Variants of an antibody Fv against Immunity protein 53

An acidic protein surface interspersed with hydrophobic side chains poses a double problem for a binder. Covering the nonpolar groups is favorable, but it also strips water from nearby carboxylates and backbone groups, which then need new partners. The site studied here, on Immunity protein 53 from Rhodobacterales, presented this mixture across strands, loops and neighboring helices. All structures and binding effects were predicted by computation, and none was measured experimentally.

Target sequence: MDLTFPINFIGHDEWMDSGYDLDLAGGEVVTRDGEVIGRWRVADYDPNAAYGEEDGRYEFIPQGADAAIITEDFLELDSRGSRGFALSTICGAIRDWYNAENPNFPISTKRPKA

Starting antibody Fv: VH: QVQLQESGPGLVKPSETLSLTCTVSGFSDGGDKLHWVRQAPGKGLEWLGVINGYGIKTYNTPFTSRLTISVDTSKNQFSLKLSSVTAADTAVYYCAREYKLSLEHWGQGTLVTVSS VL: EIVLTQSPDFQSVTPKEKVTITCRASQSVFYRFHWYQQKPDQSPKLLIKHTSKLASGIPSRFSGSGSGTDFTLTINSLEAEDAATYYCQQSLKKPWTFGQGTKLEIK

Co-folded model of the target and the binder:
Amino acid sequence: MDLTFPINFIGHDEWMDSGYDLDLAGGEVVTRDGEVIGRWRVADYDPNAAYGEEDGRYEFIPQGADAAIITEDFLELDSRGSRGFALSTICGAIRDWYNAENPNFPISTKRPKA
Amino acid sequence: QVQLQESGPGLVKPSETLSLTCTVSGFSDGGDKLHWVRQAPGKGLEWLGVINGYGIKTYNTPFTSRLTISVDTSKNQFSLKLSSVTAADTAVYYCAREYKLSLEHWGQGTLVTVSS
Amino acid sequence: EIVLTQSPDFQSVTPKEKVTITCRASQSVFYRFHWYQQKPDQSPKLLIKHTSKLASGIPSRFSGSGSGTDFTLTINSLEAEDAATYYCQQSLKKPWTFGQGTKLEIK
Repeated sequence: MDLTFPINFIGHDEWMDSGYDLDLAGGEVVTRDGEVIGRWRVADYDPNAAYGEEDGRYEFIPQGADAAIITEDFLELDSRGSRGFALSTICGAIRDWYNAENPNFPISTKRPKA
Repeated sequence: QVQLQESGPGLVKPSETLSLTCTVSGFSDGGDKLHWVRQAPGKGLEWLGVINGYGIKTYNTPFTSRLTISVDTSKNQFSLKLSSVTAADTAVYYCAREYKLSLEHWGQGTLVTVSS
Repeated sequence: EIVLTQSPDFQSVTPKEKVTITCRASQSVFYRFHWYQQKPDQSPKLLIKHTSKLASGIPSRFSGSGSGTDFTLTINSLEAEDAATYYCQQSLKKPWTFGQGTKLEIK
């Protein structure tokens, strides 16, 4: 079983198209074959906070876990593209974690064909 | 208030394993990240790696074969082991806590000398 | 690996003068860039975070600026207690890296 690049979040394409909408800032992390391996969310983000306090964090909670085990901070000063870097970074970390737990079926680094 | 303190033997023989502990008070949950940084005498700062309270870790590439970073959350302790040491591993070793992508809090550092 | 190059390596400065230290990254690090101060026989201390934000308890004579690849630390009116080595650091990509350091002496 492979996770694809980027890791398939239910709602991920809507999130990318919306330019980061808080209503779409979470969902399931799903393999290409439909296995739910956990959930992702945005934490500690307040769009109404004072300037310089709108930082946030991507979090991954494994299936069956009570707390996030992988996090990646983003900064208010990050552009949409540099927030995309934080998202890409946490996706890589989730893949590495999953591959360590599933050595016989590692996630491919190759983007699947459309 | 976060307080960090490194401890371990100050002298290690060549080819042996350097072993250090960082005790952290005020560590709030398993998602918090702790970094190890070292500084050879008269030299700059060298990043060694990072670990969170759940054991998710990343090492600096030259150290991947010799370095082990671990955590014991029941004791609020983070550990570093560096195997097969040489004189080049003589340094002050720091633990530091990350907050929002910067190293906000540092321990006092502990000098480890590798010598026969 | 992202290489950070500081300039100058060493500077001897009279009190109350303005000091400028620069750091250049080998690739863009956006605003994920920080400055640390290290006094003799002490741990590094966070000085400026996220390019331009003062860390808690840091005097306003310190300031940071820049973006992308070119960053500057400024001390507007140097005091004797500012004699230290200053390091830049990036947190965009692991391994996290530091500049080689700039040593300031007061004279």

Residues were numbered sequentially along each chain, and those of the binder are labelled heavy or light. In the starting model, heavy K33 and heavy N52 hydrogen-bonded to the backbone of target T71 and I69, respectively, while heavy Y54 and I56 packed along the same strand. Heavy L101 lay over target D73 and L75, and the light chain reached the following loop and helix. Each round was compared with the parent sequence, meaning the best design up to that point.

With light L92F/K93S, in round 1, the binder was expected to bind far less tightly. Light L92 had rested against the helical target residue F85, which light K93 only grazed. The variant could not be placed reliably on the target, so its contacts offered no explanation, and neither mutation was kept.

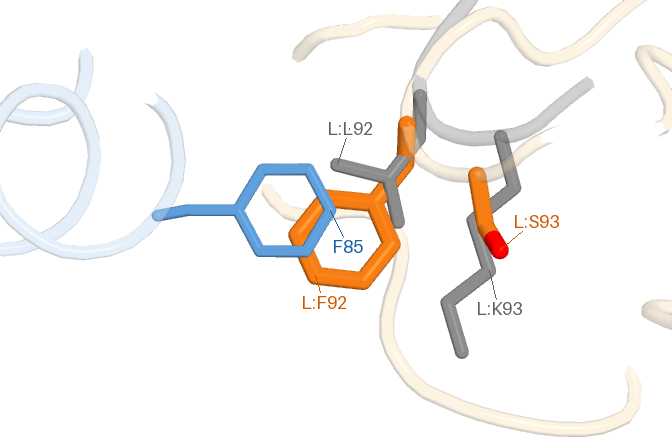
Light L92F/K93S beside target F85, with old side chains in gray, new ones in orange and target residues in blue. In every panel, a dashed line is a polar contact in that particular model; only those that persist from model to model count as bonds in the text.

In round 2, heavy L101G with light Y31F pushed predicted binding downward. Heavy L101 had covered target D73 and L75, and light Y31 had lain against target L77. Glycine removed a whole side chain and phenylalanine only a hydroxyl, making the former the likelier cause, although no dependable model of the complex was obtained.

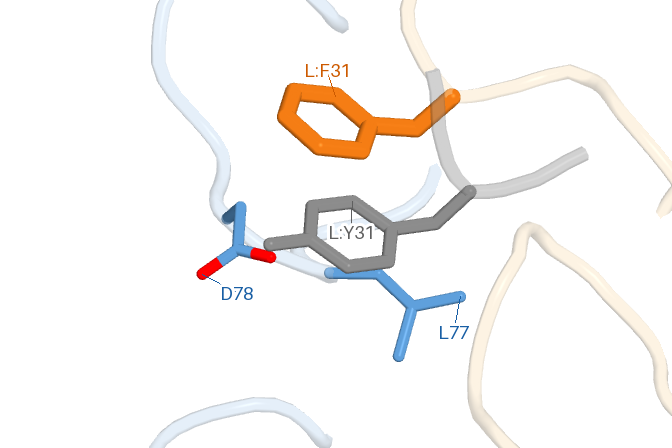
Light Y31F near target L77 and D78.

For heavy G31A, in round 3, the prediction was better binding. The glycine had brushed target T71, and the alanine lightly touched both target A68 and T71. Such marginal contact explained little, and the methyl group may also have helped by restricting a flexible CDR-H1. This variant became the parent sequence.

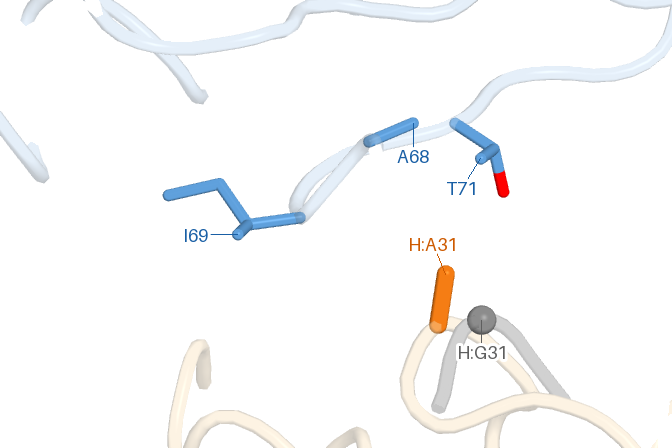
Heavy G31A with target A68, I69 and T71.

With heavy E98N and light H50F, in round 4, much weaker binding was expected. Heavy E98 had sat close to the like charge of target D73, and light H50 had packed against target L75. Any relief of repulsion was apparently outweighed, but the variant's placement was too uncertain to show how.

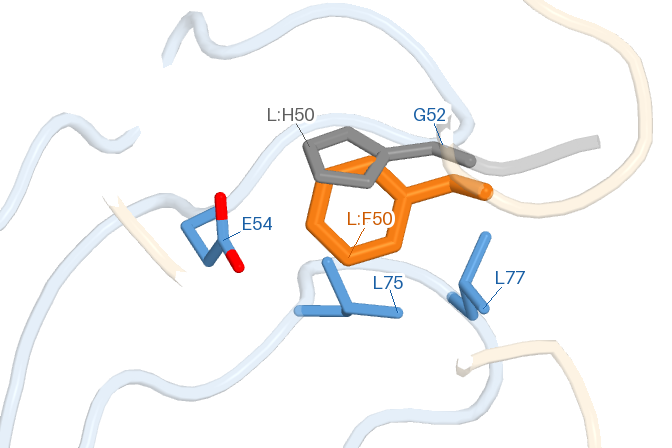
Light H50F among target G52, E54, L75 and L77.

In round 5, heavy K57T/L101N drove predicted binding sharply downward. Heavy position 57 made no lasting target contact before or after. At heavy position 101, packing against target D73 and L75 gave way to glancing contact with target E72 and D73, suggesting that a polar amide was a poor substitute for the leucine's nonpolar surface.

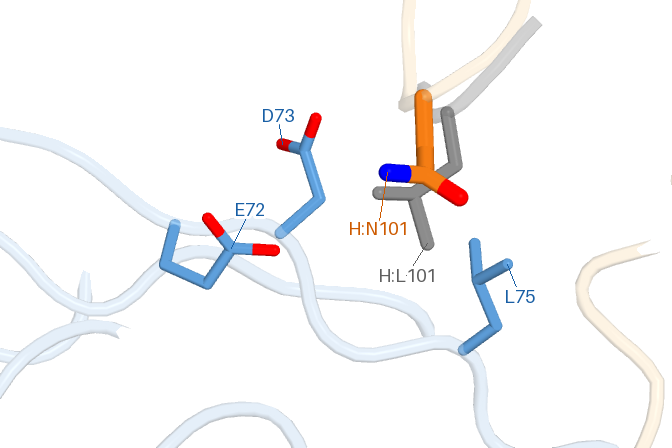
Heavy L101N beside target E72, D73 and L75.

For heavy Y54S, in round 6, the computed verdict was worse binding. Serine still contacted target I69, as tyrosine had. An aromatic ring can bury much more of an isoleucine than a small polar side chain can, which probably accounted for the difference.

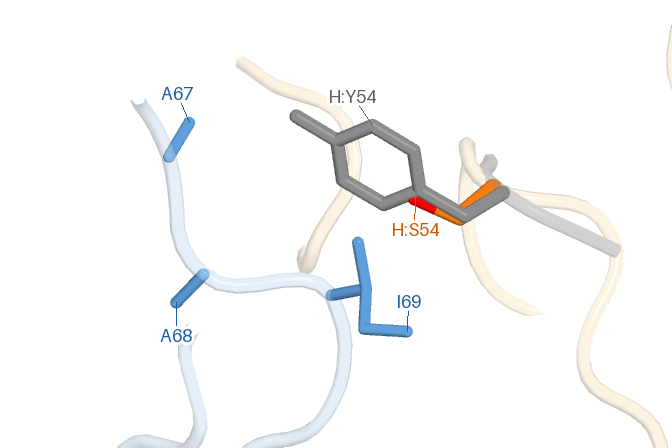
Heavy Y54S with target A67, A68 and I69.

With heavy Y54V/I56L/K100Q, in round 7, the Fv was expected to hold the target far more weakly. In the parent sequence, heavy Y54 met target I69, heavy I56 met target I70 and W97, and heavy K100 formed a salt bridge with target D55. Hydrophobic shape and charge thus changed together, and without a trustworthy bound structure their effects could not be separated.

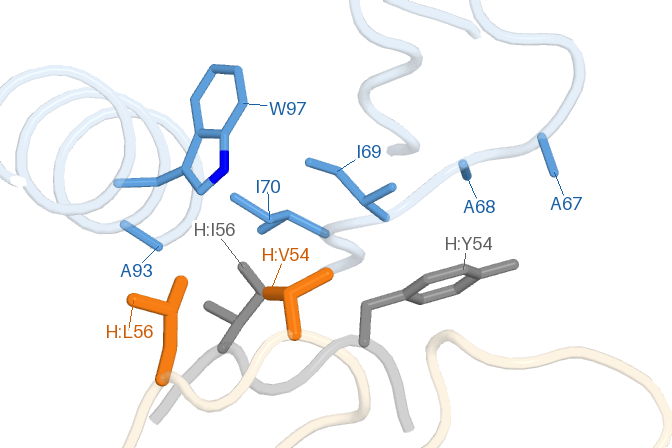
Heavy Y54V/I56L near target I69, I70 and W97.

In round 8, heavy N52S with light Y31I/K94M sent predicted binding steeply downward. Heavy N52 had hydrogen-bonded to the backbone of target I69. Light Y31 had packed against target L77 and made a backbone hydrogen bond to target D78, while light K94 skimmed target E72 and T89. Serine may have been too short to replace the asparagine, but the new contacts remained unresolved.

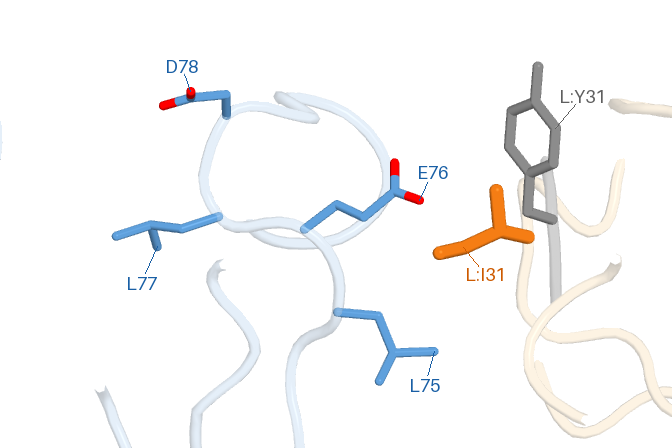
Light Y31I beside target L75, E76, L77 and D78.

For heavy A31P/L101G with light Y31N, in round 9, the prediction was far worse binding. Proline replaced the alanine near target A68 and T71, and the side chains covering target D73, L75 and L77 were removed or made smaller and more polar. Lost packing and a distorted loop were both plausible, though no reliable arrangement emerged to support either.

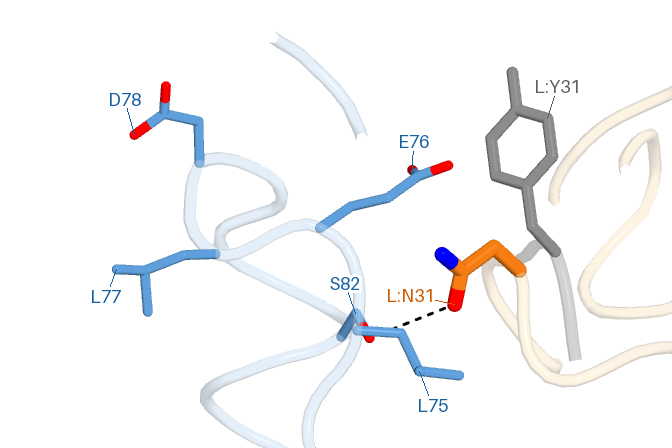
Light Y31N with target L75 through D78 and S82.

With heavy L101I and light R32N/L92Y, in round 10, the binder was expected to bind less tightly. Heavy I101 preserved packing against target D73 and L75, as light Y92 did against target F85. Light R32, however, had formed a salt bridge with target D78 and hydrogen bonds with target S82, whereas asparagine scarcely reached target L75 and S82. The loss of these polar interactions was the most evident candidate cause.

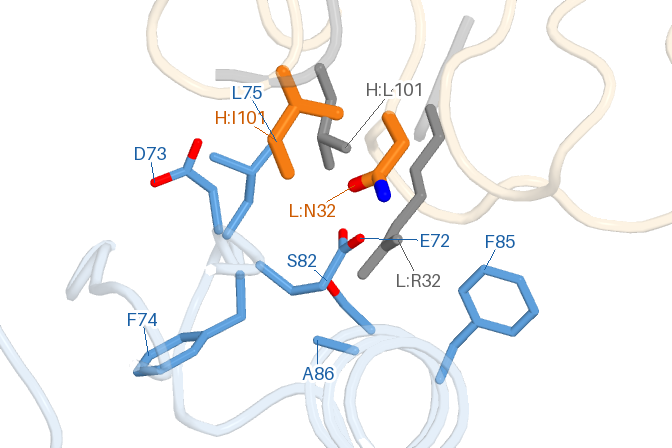
Light R32N and heavy L101I among target E72, D73, L75, S82 and F85.

In round 11, heavy E98H with light Y31I/H50L lowered predicted binding greatly. The mutations removed the acid near target D73 and exchanged the rings on target L77 and L75 for branched aliphatic groups. The resulting complex was uncertain. As in round 4, heavy E98 and light H50 changed together, so neither could be blamed alone.

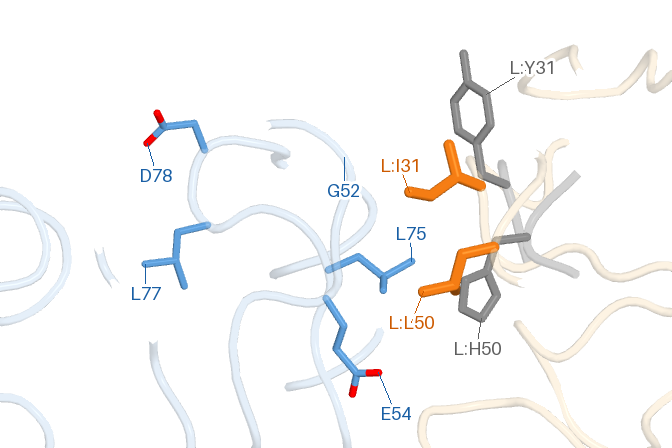
Light Y31I/H50L near target G52, E54, L75, L77 and D78.

For heavy K100T, in round 12, the computed result was worse binding. The salt bridge to target D55 disappeared, and threonine made only faint contact with target D73. A long, positively charged side chain appeared to suit this acidic region better than a short, neutral one.

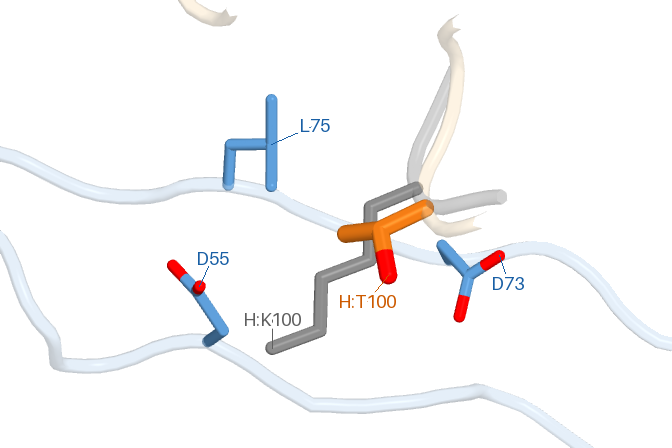
Heavy K100T with target D55, D73 and L75.

With light R32F, in round 13, weaker binding was expected. Phenylalanine packed against target L75 and S82 but could not reproduce the arginine's salt bridge to target D78 or its hydrogen bonds to the side chain and backbone of target S82. Together with round 10, this suggested that charge and hydrogen-bonding reach mattered more here than bulk.

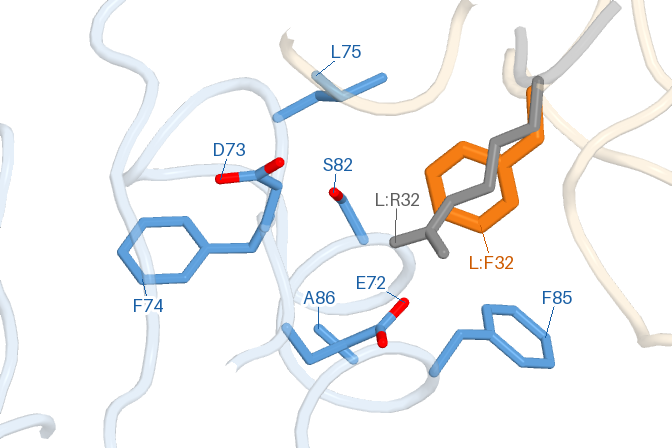
Light R32F among target E72, D73, L75 and S82.

In round 14, heavy G30A/G53I with light Y31F pushed predicted binding upward. Heavy A30 packed against target I69, where glycine had made no steady contact, while heavy position 53 still had no lasting partner. Light F31 kept the tyrosine's contacts and added packing against target D78. Elsewhere, heavy A31 came to rest on target R57, and heavy K33 lost a salt bridge to target E72. Added packing and stiffer loops may both have contributed, and all three mutations entered the parent sequence.

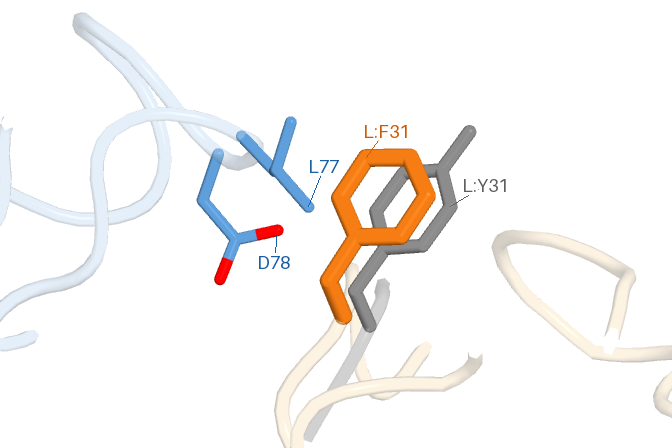
Light Y31F beside target L77 and D78.

For heavy Y54K/L101I, in round 15, the prediction was worse binding. Heavy K54 still lay against target I69, and heavy I101 against target D73 and L75. Heavy I56 even gained contact with target I69, and heavy K100 recovered a salt bridge to target D55 that the parent sequence by then lacked. The contacts did not explain the decline, although loss of the aromatic ring would be consistent with round 6.

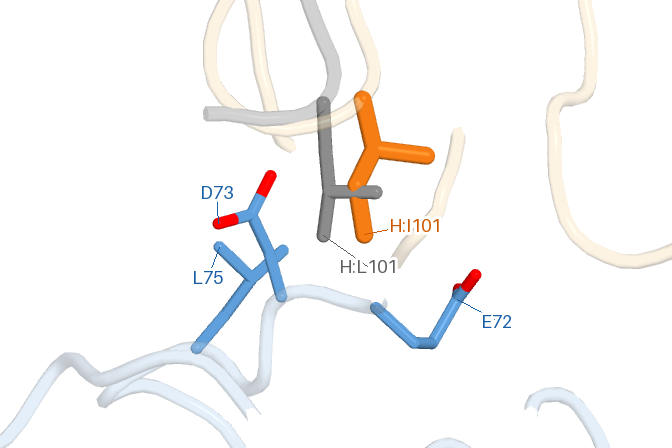
Heavy L101I near target E72, D73 and L75.

With heavy L34W and light F31S, in round 16, the binder was expected to bind more tightly. Light position 31 gave up its contacts with target L77 and D78, and the serine instead packed against and hydrogen-bonded to target E76, an acidic loop residue well suited to a hydroxyl partner. Heavy position 34 had no steady target contact in either form, but tryptophan may have acted indirectly by supporting CDR-H1. Their contributions were not separated, and both were carried into the parent sequence.

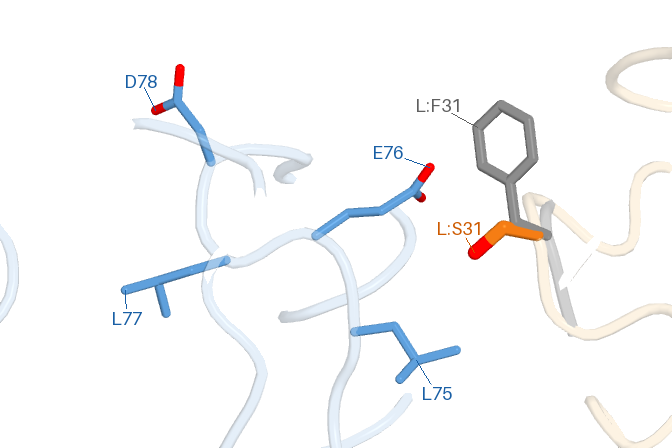
Light F31S with target L75, E76, L77 and D78.

In round 17, light K93G left predicted binding essentially unchanged. Lysine and glycine alike only grazed target F85, and the parent sequence was retained. This tolerance cast suspicion on light L92F in round 1, although the similarly bulky light Y92 had still packed against target F85 in round 10.

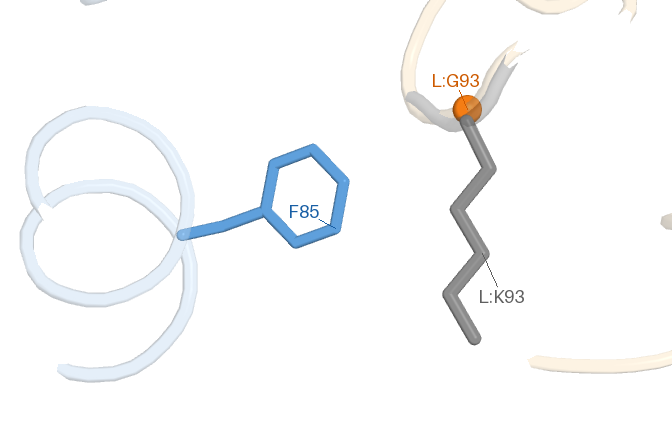
Light K93G beside target F85.

For heavy L101G with light S31T/K94F, in round 18, the computed verdict was far worse binding. Heavy G101 made a backbone hydrogen bond to target D73 in place of the leucine's packing. Light position 31 lost its hold on target E76, and light position 94 its slight contact with target E72. The binder also shifted, and light F30 lost contact with target S82, so the damage seemed to extend beyond the mutated sites.

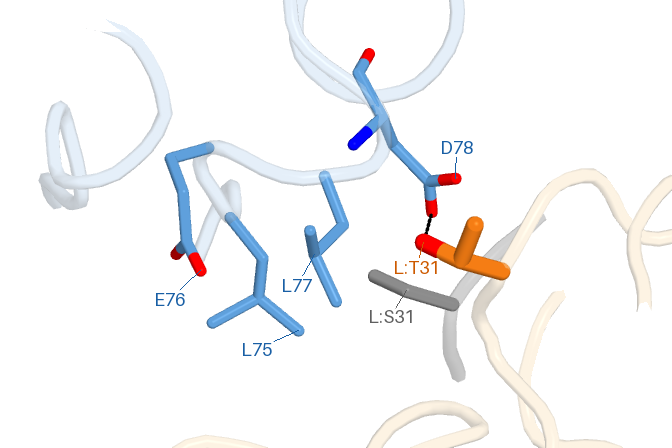
Light S31T near target L75, E76, L77 and D78.

The best design overall was that of round 16, which carried heavy G30A/G31A/L34W/G53I and light Y31S relative to the start. Its interface was modelled with confidence, and it was predicted to bind far better than the starting Fv.

Final sequence: VH: QVQLQESGPGLVKPSETLSLTCTVSGFSDAADKWHWVRQAPGKGLEWLGVINIYGIKTYNTPFTSRLTISVDTSKNQFSLKLSSVTAADTAVYYCAREYKLSLEHWGQGTLVTVSS VL: EIVLTQSPDFQSVTPKEKVTITCRASQSVFSRFHWYQQKPDQSPKLLIKHTSKLASGIPSRFSGSGSGTDFTLTINSLEAEDAATYYCQQSLKKPWTFGQGTKLEIK

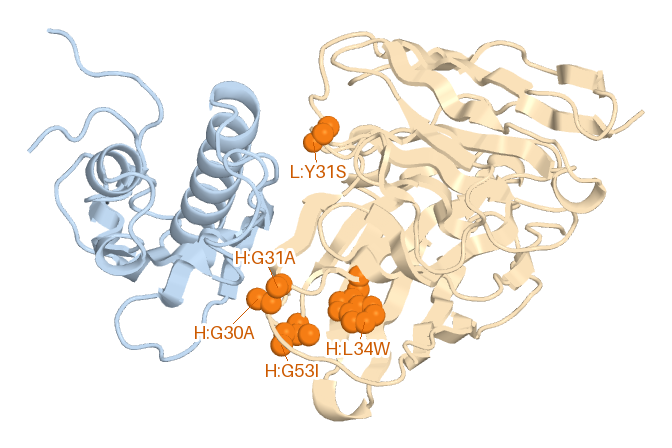
The final complex, with the target in pale blue, the binder in pale orange and side chains that differ from the start as orange spheres.

Taken together, the predictions favored a binder that combined backbone hydrogen bonds with close packing along the target strand. Heavy K33 and N52 supplied the polar contacts to target T71 and I69. The packing came from an aromatic heavy Y54 on target I69, heavy I56 on target I70 and W97, heavy L101 and light H50 on target L75, and light L92 on target F85. Alanine was preferred to glycine at heavy position 31, while alanine at heavy position 30 and serine at light position 31, facing target E76, were favored in combination with other mutations.

Near the target's carboxylates, the predictions favored long cationic side chains at light R32 and heavy K100, although in the final model the arginine paired with target E72 and the lysine had no steady salt bridge. They argued against neutral replacements at these positions, against removing the ring at heavy position 54, and against glycine or asparagine at heavy position 101, though these last were tested only alongside other mutations. Replacing heavy E98 together with light H50 was also strongly disfavored, despite the apparent repulsion between that glutamate and target D73.